The target was a bacterial anti-sigma factor antagonist.

Target sequence: MEVTTENENGTLIARAGGRIDGTNAAEFENAMQTAIGGTEGAVVLDCEELSYISSAGLRAILRIAKDLNRRAVKFVLCSLSDPIREVFQISGFDKIINIHANRSGAVSAVAS

Starting nanobody, numbered sequentially along the chain: EVQLVESGGGLVQAGGSLRLSCVASGITVETNILAWYRQPPGNERDWVATILERSTGYADSVKGRFTVSRDNAKNTLYLQMNSLEPEDTATYYCWDFENEIWGQGTLVTVSS

Folding the sequences together gives this model.
């Protein structure tokens, strides 16, 4: 599990790679919170390199979404593979977190 | 100990309304990520609605007819169901994503 970050026109882009499961979900959440810090700009979680997510990983993403929603910071996901998108759809999370097909669409959505 | 107790189910005619309650203990409804699911007879449990801070999401089949809300003083999650259809017949469950706890369910039967 790896998290890297970059800034694109005031938007924080976090890229998650590998697997997020019960063994590392807390580490993932901590890495995300460290990267987010006190950011006032939007946050995009790019999942292009994410191969697997467990229920623990999903809860970690939801806690991040909850914190950013409280702070009125836009948070979107992008680039979910079909299997991972299905996990979100089964749980209805795609209806409460905006998910875009790719990074460029996600960045455009939060920039406006 | 975390407990979720649903109530308010019953028999209602198509086109009618019903309000379900989920009383929580051991968690705070205001801060937890909570959802309603339903299990139609002979079928799997389907997602209905989720509340996350001030954000709400609904399954397409209930959007515009059902409303999820909470009363923080009573530590209770609600599901207001309007314009009920026979296809809404199911046992309705409250779910806490963070603790992975189900309530025991409340049966809703919608007659034509």
């Amino acid at each position: 599990m790896e998290v890297t970050t970059e800034n694109e026109n005031g938007t924080l882009i976090a890229r998650a790679g590998g697997r997020i499961d019960g063994t590392n979900a807390a580490e993932f959440e901590n890495a995300m919170q460290t990267a987010i810090g006190g950011t006032e700009g939007a946050v995009v979680l790019d999942c292009e390199e994410l191969s697997y997510i467990s229920s623990a990983g999903l809860r970690a993403i939801l806690r991040i979404a909850k914190d950013l929603n409280r702070r009125a910071v836009k948070f979107v996901l992008c680039s979910l593979s079909d299997p991972i998108r299905e996990v979100f759809q089964i749980s209805g999370f795609d209806k409460i977190i905006n998910i875009h097909a790719n990074r460029s669409g996600a960045v455009s959505a939060v920039a406006s | 100990e975390v407990q979720l107790v649903e109530s308010g189910g019953g028999l209602v005619q198509a086109g009618g309304s019903l309000r379900l309650s989920c009383v929580a203990s051991g968690i705070t409804v205001e801060t937890n990520i909570l959802a309603w699911y339903r299990q139609p007879p002979g079928n799997e449990r389907d997602w209905v609605a989720t509340i996350l801070e001030r954000s709400t999401g609904y399954a397409d089949s209930v959007k515009g007819r059902f409303t999820v809300s909470r009363d923080n003083a009573k530590n209770t999650l609600y599901l207001q169901m309007n314009s009920l259809e026979p296809e809404d017949t199911a046992t309705y469950y409250c779910w806490d994503f963070e603790n992975e706890i189900w309530g025991q369910g409340t049966l809703v039967t919608v007659s034509s």

Every structure, and every gain, loss or lack of change, was estimated by computation rather than measured.

## Mutant 1: L52S

The mutation L52S replaced a leucine in the binder's CDR2 that lay against target residues A65, K66, N69 and I96. It was predicted to be strongly deleterious, and the starting design remained the current lead. The mutant could not be placed reliably on the target. Serine is small and polar, so it probably left bare a helical surface that leucine had covered.

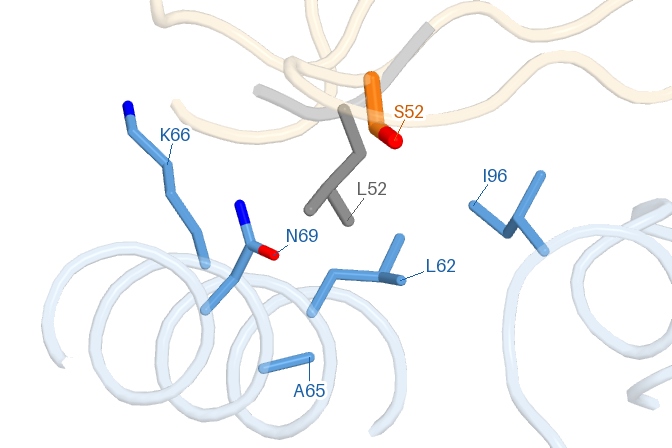
L52S is shown near target L62, A65, K66, N69 and I96, with the old side chain gray, the new one orange and target residues blue. Each close-up shows one of several predicted models, with close polar atoms joined by dashes; a bond that most other predictions lack is treated as absent in the text.

## Mutant 2: G57P and E98S

G57P changed a CDR2 glycine that grazed target K95 and I96, while E98S changed a CDR3 glutamate that formed a salt bridge with target K66. The pair scored far below the current lead and was dropped. No dependable binding geometry emerged. Serine cannot replace the lost charge and proline restricts the backbone, so either mutation could have been responsible.

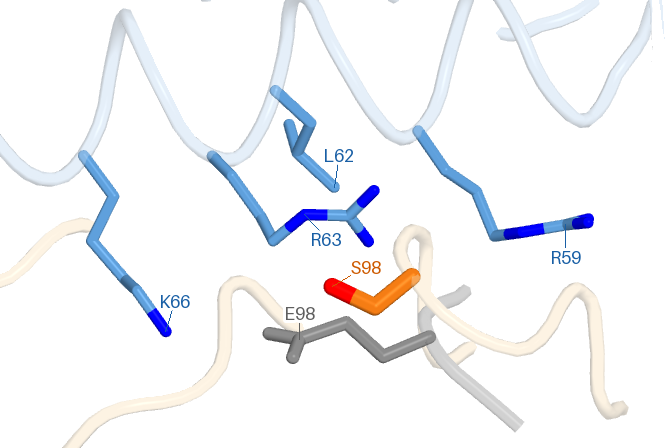
E98S is shown with target R59, L62, R63 and K66.

## Mutant 3: Y58R and E98D

Y58R replaced a CDR2 tyrosine in marginal contact with target K95, and E98D shortened the acid paired with target K66. Predicted affinity was lower, so the current lead was kept. The modelled complex was too uncertain to interpret. Arginine may have been repelled by the nearby lysine, or aspartate may have reached its partner less easily, but the two effects could not be separated.

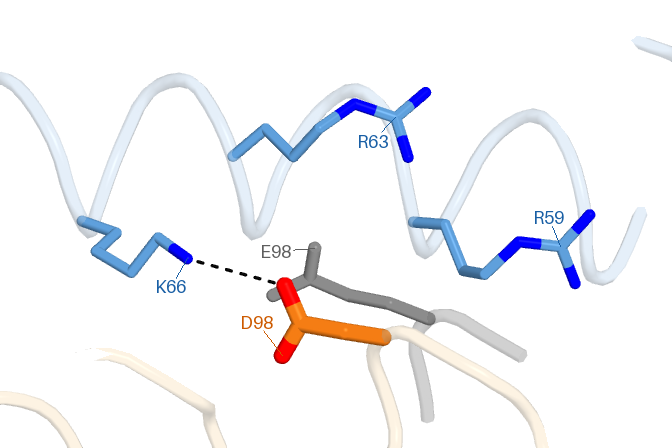
E98D is shown with target R59, R63 and K66.

## Mutant 4: E53D

E53D shortened a CDR2 glutamate that rested on target K66 and N69 and formed a salt bridge with target R70. The mutation was predicted to impair binding and was not retained. Aspartate only brushed N69 and R70. It carried the same charge with less reach, and so may have paid the cost of bringing an acid to the interface without the reward of an ion pair.

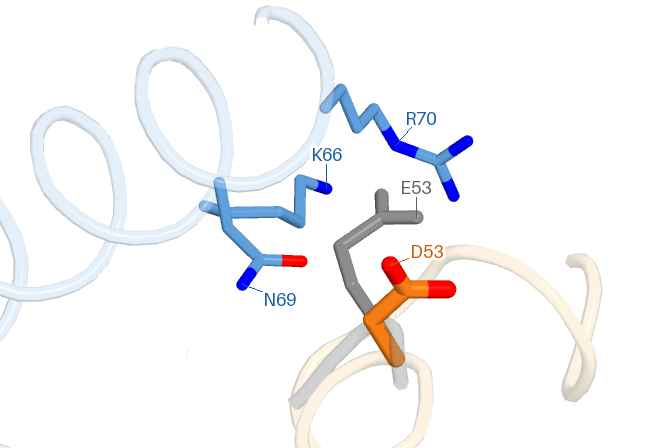
E53D appears beside target K66, N69 and R70.

## Mutant 5: L52Y and R54S

In CDR2, L52Y enlarged the leucine lying against target A65, K66, N69 and I96, and R54S removed an arginine that just reached target N69. Together they were expected to hurt binding, and neither was carried forward. The prediction did not settle on a trustworthy arrangement. Tyrosine may have been too bulky for the leucine's space, although losing the arginine could also have mattered.

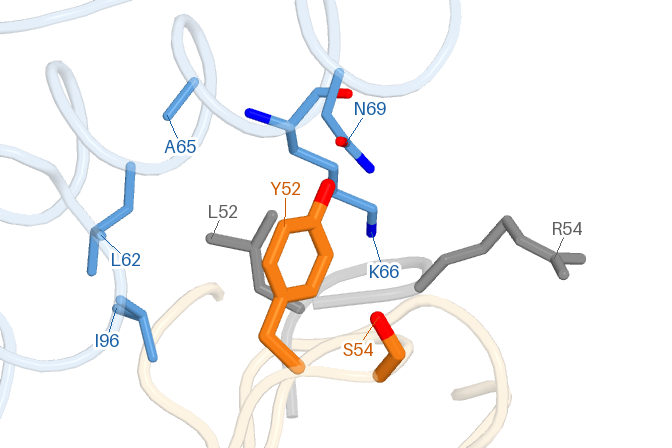
L52Y and R54S are shown with target L62, A65, K66, N69 and I96.

## Mutant 6: E100D

E100D altered a CDR3 glutamate that both packed against target R59 and formed a salt bridge with it. This mutant scored below the current lead and was set aside. Aspartate made no persistent contact with the target. The likely cause was reach: with one methylene group fewer, the side chain could no longer hold its carboxylate against the arginine.

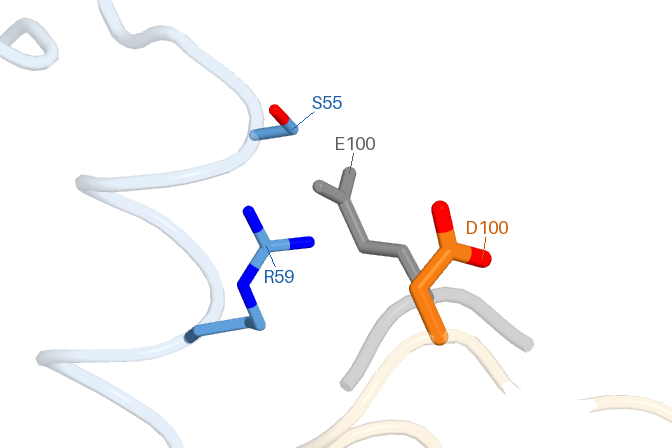
E100D appears with target S55 and R59.

## Mutant 7: T50I

T50I replaced a CDR2 threonine that sat against target I96. The mutation was predicted to be neutral, so threonine stayed. Isoleucine kept the I96 contact and added target F93, while binder S55 also came to lie against I96. Both threonine and isoleucine are β-branched, which may account for the tolerance, but why the added packing brought no benefit was unclear.

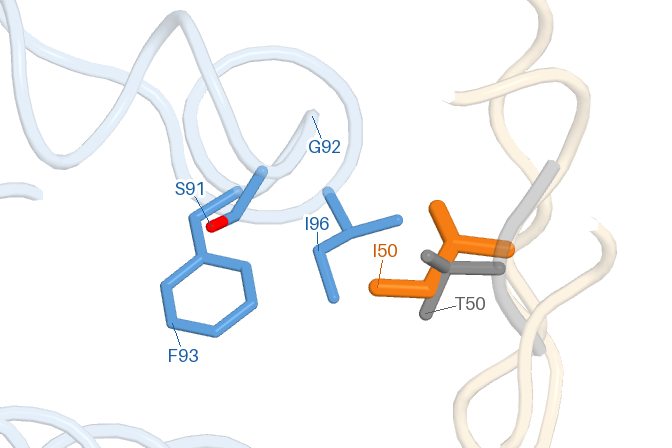
T50I is shown with target S91, G92, F93 and I96.

## Mutant 8: E53R

E53R reversed the charge of the CDR2 glutamate that touched target K66 and N69 and paired with target R70. Predicted affinity was much lower, and the mutation was discarded. There was no reliable model of the bound state. A long, positive side chain beside a lysine and an arginine probably introduced both repulsion and crowding.

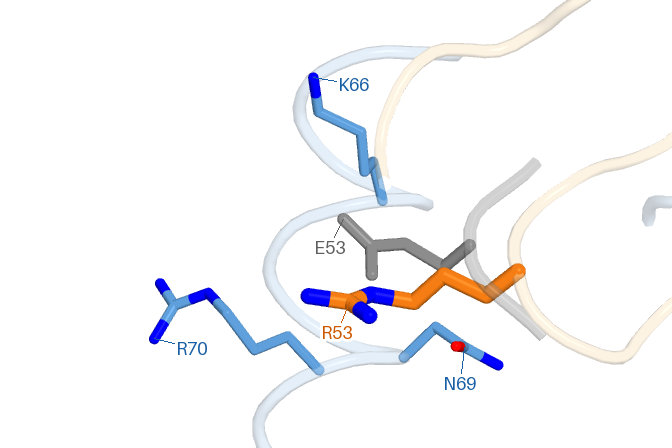
E53R is shown with target K66, N69 and R70.

## Mutant 9: S55I and E98D

S55I replaced a CDR2 serine hydrogen-bonded to target N69, and E98D again shortened the partner of target K66. The combination scored about level with the current lead and was not adopted. Binder I55 packed against target N69 and I96, and binder L52 gained contact with target L62. Binder D98 kept the salt bridge and made a backbone hydrogen bond to target R63. Aspartate could therefore reach K66 in the model, though opposing effects of the two mutations might have cancelled.

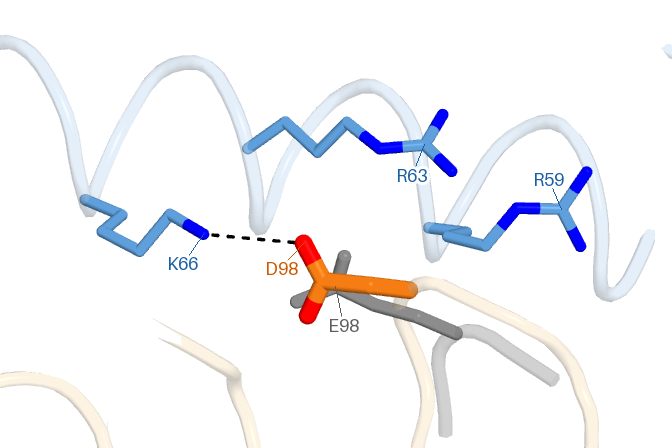
E98D appears beside target R59, R63 and K66.

## Mutant 10: L52R

L52R put arginine in place of the CDR2 leucine that contacted target A65, K66, N69 and I96. It was predicted to impair binding severely, and leucine was retained. The mutant found no convincing position on the target. Arginine would presumably have pushed a positive charge into a partly nonpolar site, directly beside the positive K66.

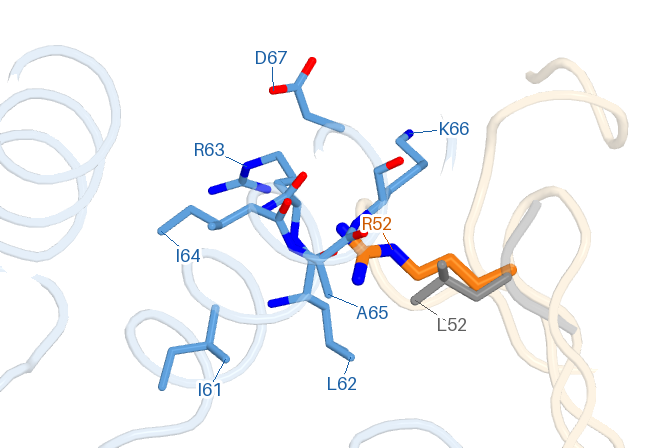
The L52R mutant is laid onto the earlier design's pose, with target residues I61 through D67 drawn.

## Mutant 11: F97W

F97W enlarged a CDR3 phenylalanine that lay against target L62 and F93. The mutation was predicted to be beneficial, and this mutant became the current lead. Tryptophan packed against target R59 and L62, and binder R54 gained a hydrogen bond to the backbone of target N69. The broader indole ring probably covered more of the helix, including the aliphatic part of the arginine.

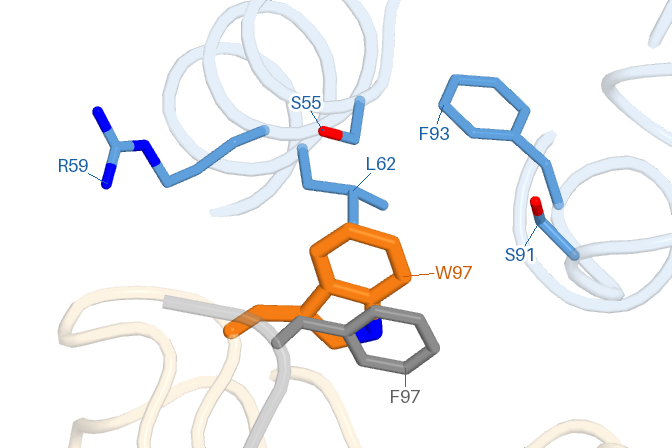
F97W is shown with target S55, R59, L62, S91 and F93.

## Mutant 12: E53A

E53A truncated the CDR2 glutamate, which in the current lead touched target K66, N69 and R70 and formed a salt bridge with R70. Predicted affinity was higher, and E53A joined F97W in the current lead. Alanine touched only N69. Binder T31 gained contact with target R70, and binder L52 exchanged its contact with target N69 for one with L62.

Exposed salt bridges often contribute little, because both charges must give up water to form them. Taken with the aspartate and arginine results, this suggested that a small, uncharged residue let the surrounding loops settle more favorably.

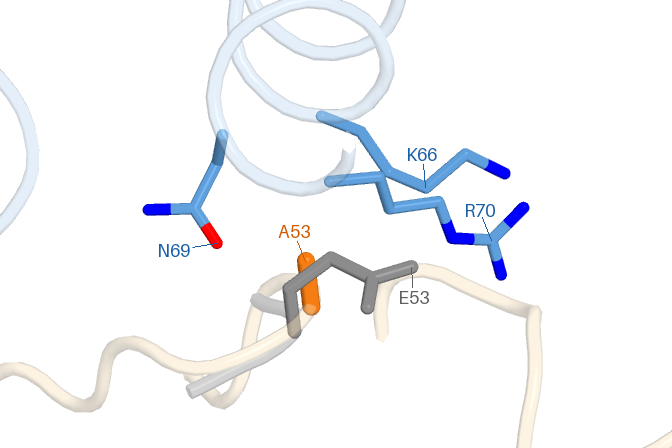
E53A appears with target K66, N69 and R70.

## Mutant 13: W97Y and E98V

W97Y replaced the CDR3 tryptophan, now lying against target R59, L62 and F93. E98V replaced its neighbor, which had a salt bridge with target K66 and a backbone hydrogen bond to target R63. The pair was expected to hurt binding greatly and was rejected. No clear bound arrangement was obtained. A smaller, more polar ring and the loss of the acid were both plausible causes. Mutant 2 had also lost this acid, but neither mutant tested that loss alone.

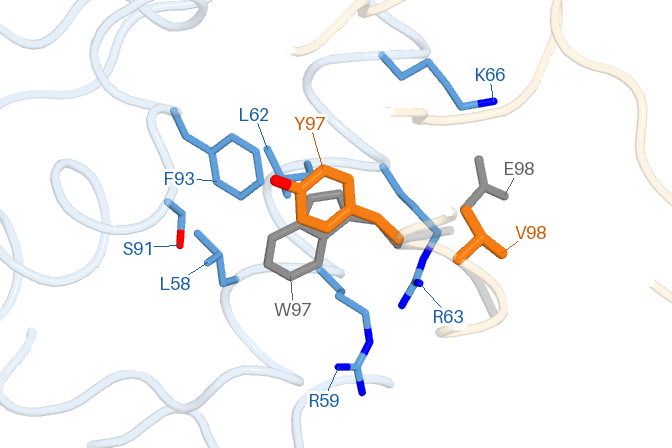
W97Y and E98V are shown with target L58, R59, L62, R63, K66, S91 and F93.

## Mutant 14: S55R

S55R replaced the CDR2 serine that hydrogen-bonded to target N69. The mutant scored far below the current lead and went no further. Arginine instead formed hydrogen bonds to target N98 and the backbone of target I96. Binder Y58 gained a backbone hydrogen bond to target K95, and binder E98 packed against target K66. However, binder L52 lost target L62 and A65, and binder T31 lost target R70. The new polar contacts apparently came at the expense of more valuable packing.

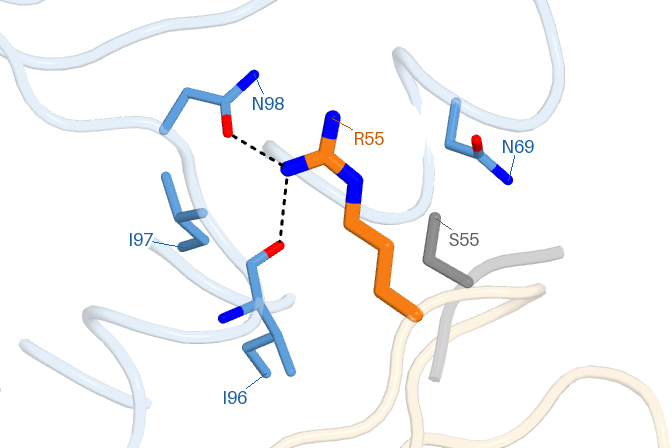
S55R is shown with target N69, I96, I97 and N98.

## Mutant 15: N32S and S55A

N32S changed a CDR1 asparagine that skimmed target K66, and S55A removed the CDR2 hydroxyl bonded to target N69. The pair was predicted to improve binding, and both mutations entered the current lead. Binder S32 had no lasting target contact, and A55 only brushed target N69 and I96. Binder E30 gained a backbone hydrogen bond to target R70, while binder E98 traded its backbone hydrogen bond to target R63 for packing. The benefit may have come indirectly from loop adjustments, and it could not be assigned to either mutation alone.

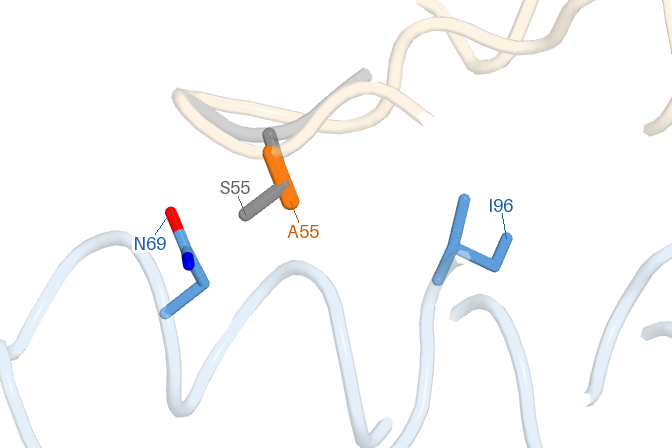
S55A appears beside target N69 and I96.

## Mutant 16: A55Y

A55Y placed an aromatic ring where the CDR2 alanine lightly touched target N69 and I96. The mutation was predicted to be highly deleterious, so alanine stayed. Tyrosine packed against N69 and hydrogen-bonded to it, contacts that did not explain the loss. As with arginine here, a long side chain may have disturbed the seating of the loop.

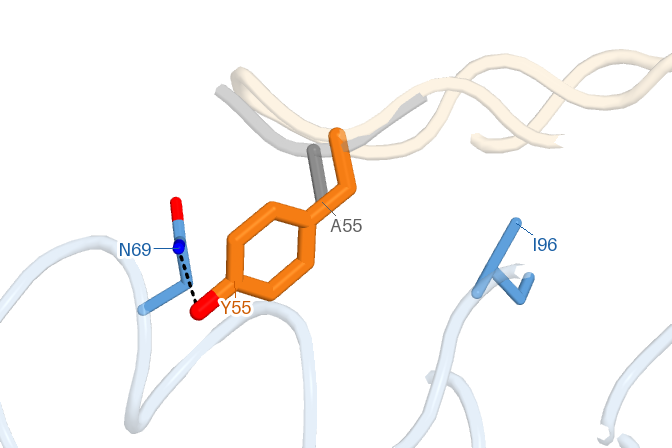
A55Y is shown with target N69 and I96.

## Mutant 17: L52I

L52I exchanged the CDR2 leucine, now against target L62, A65 and K66, for its isomer. The mutant scored below the current lead and was not kept. Isoleucine touched the same residues, so its partners offered no explanation. Branching closer to the backbone may have fitted the site less closely.

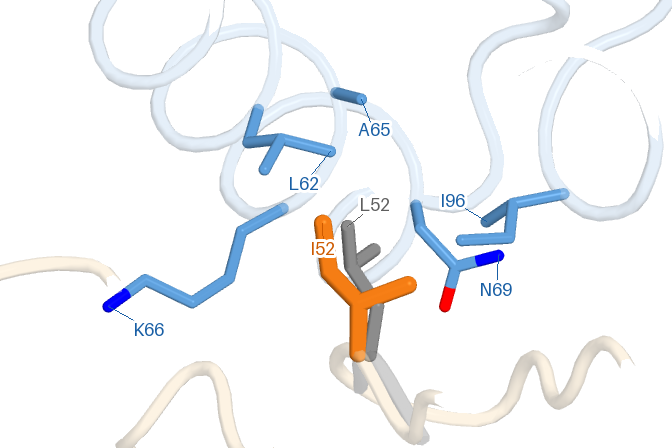
L52I appears with target L62, A65, K66, N69 and I96.

## The resulting design

The best design was mutant 15, which carried N32S, E53A, S55A and F97W. Its predicted affinity was far higher than that of the starting nanobody, and its interface was modelled with confidence.

Final sequence: EVQLVESGGGLVQAGGSLRLSCVASGITVETSILAWYRQPPGNERDWVATILARATGYADSVKGRFTVSRDNAKNTLYLQMNSLEPEDTATYYCWDWENEIWGQGTLVTVSS

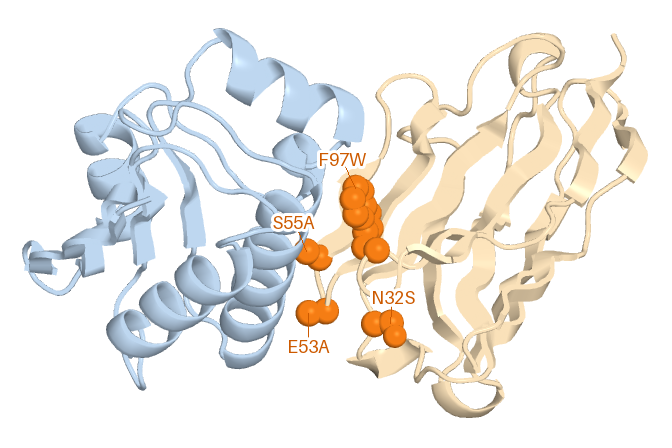
The whole final complex is shown with the target pale blue, the binder pale orange and the side chains that differ from the start as orange spheres.

## What the target asked of a binder

The predictions favored closely fitted nonpolar packing around target L62. At binder position 52, leucine scored above serine, arginine and even isoleucine. At position 97, tryptophan was preferred to phenylalanine and finally lay against target L62, S91 and F93. Binder I33 and W47 added packing but were never varied, and position 50, against target I96, accepted threonine or isoleucine.

Around this patch, the models favored acids facing the target's basic residues. Binder position 100 needed the length of glutamate to reach target R59. An acid at position 98 paired with target K66, although the evidence for its importance came only from double mutants. Binder D60, also never varied, paired with target K95.

Near target N69 and R70, the predictions favored small side chains, with alanine at binder position 53 and, alongside N32S, at position 55. The changes they argued against were arginine at 52, 53 or 55, tyrosine at 55, and aspartate at 53 or 100. A new hydrogen bond was no guarantee of higher predicted affinity, particularly when the packing of binder L52 was lost along the way.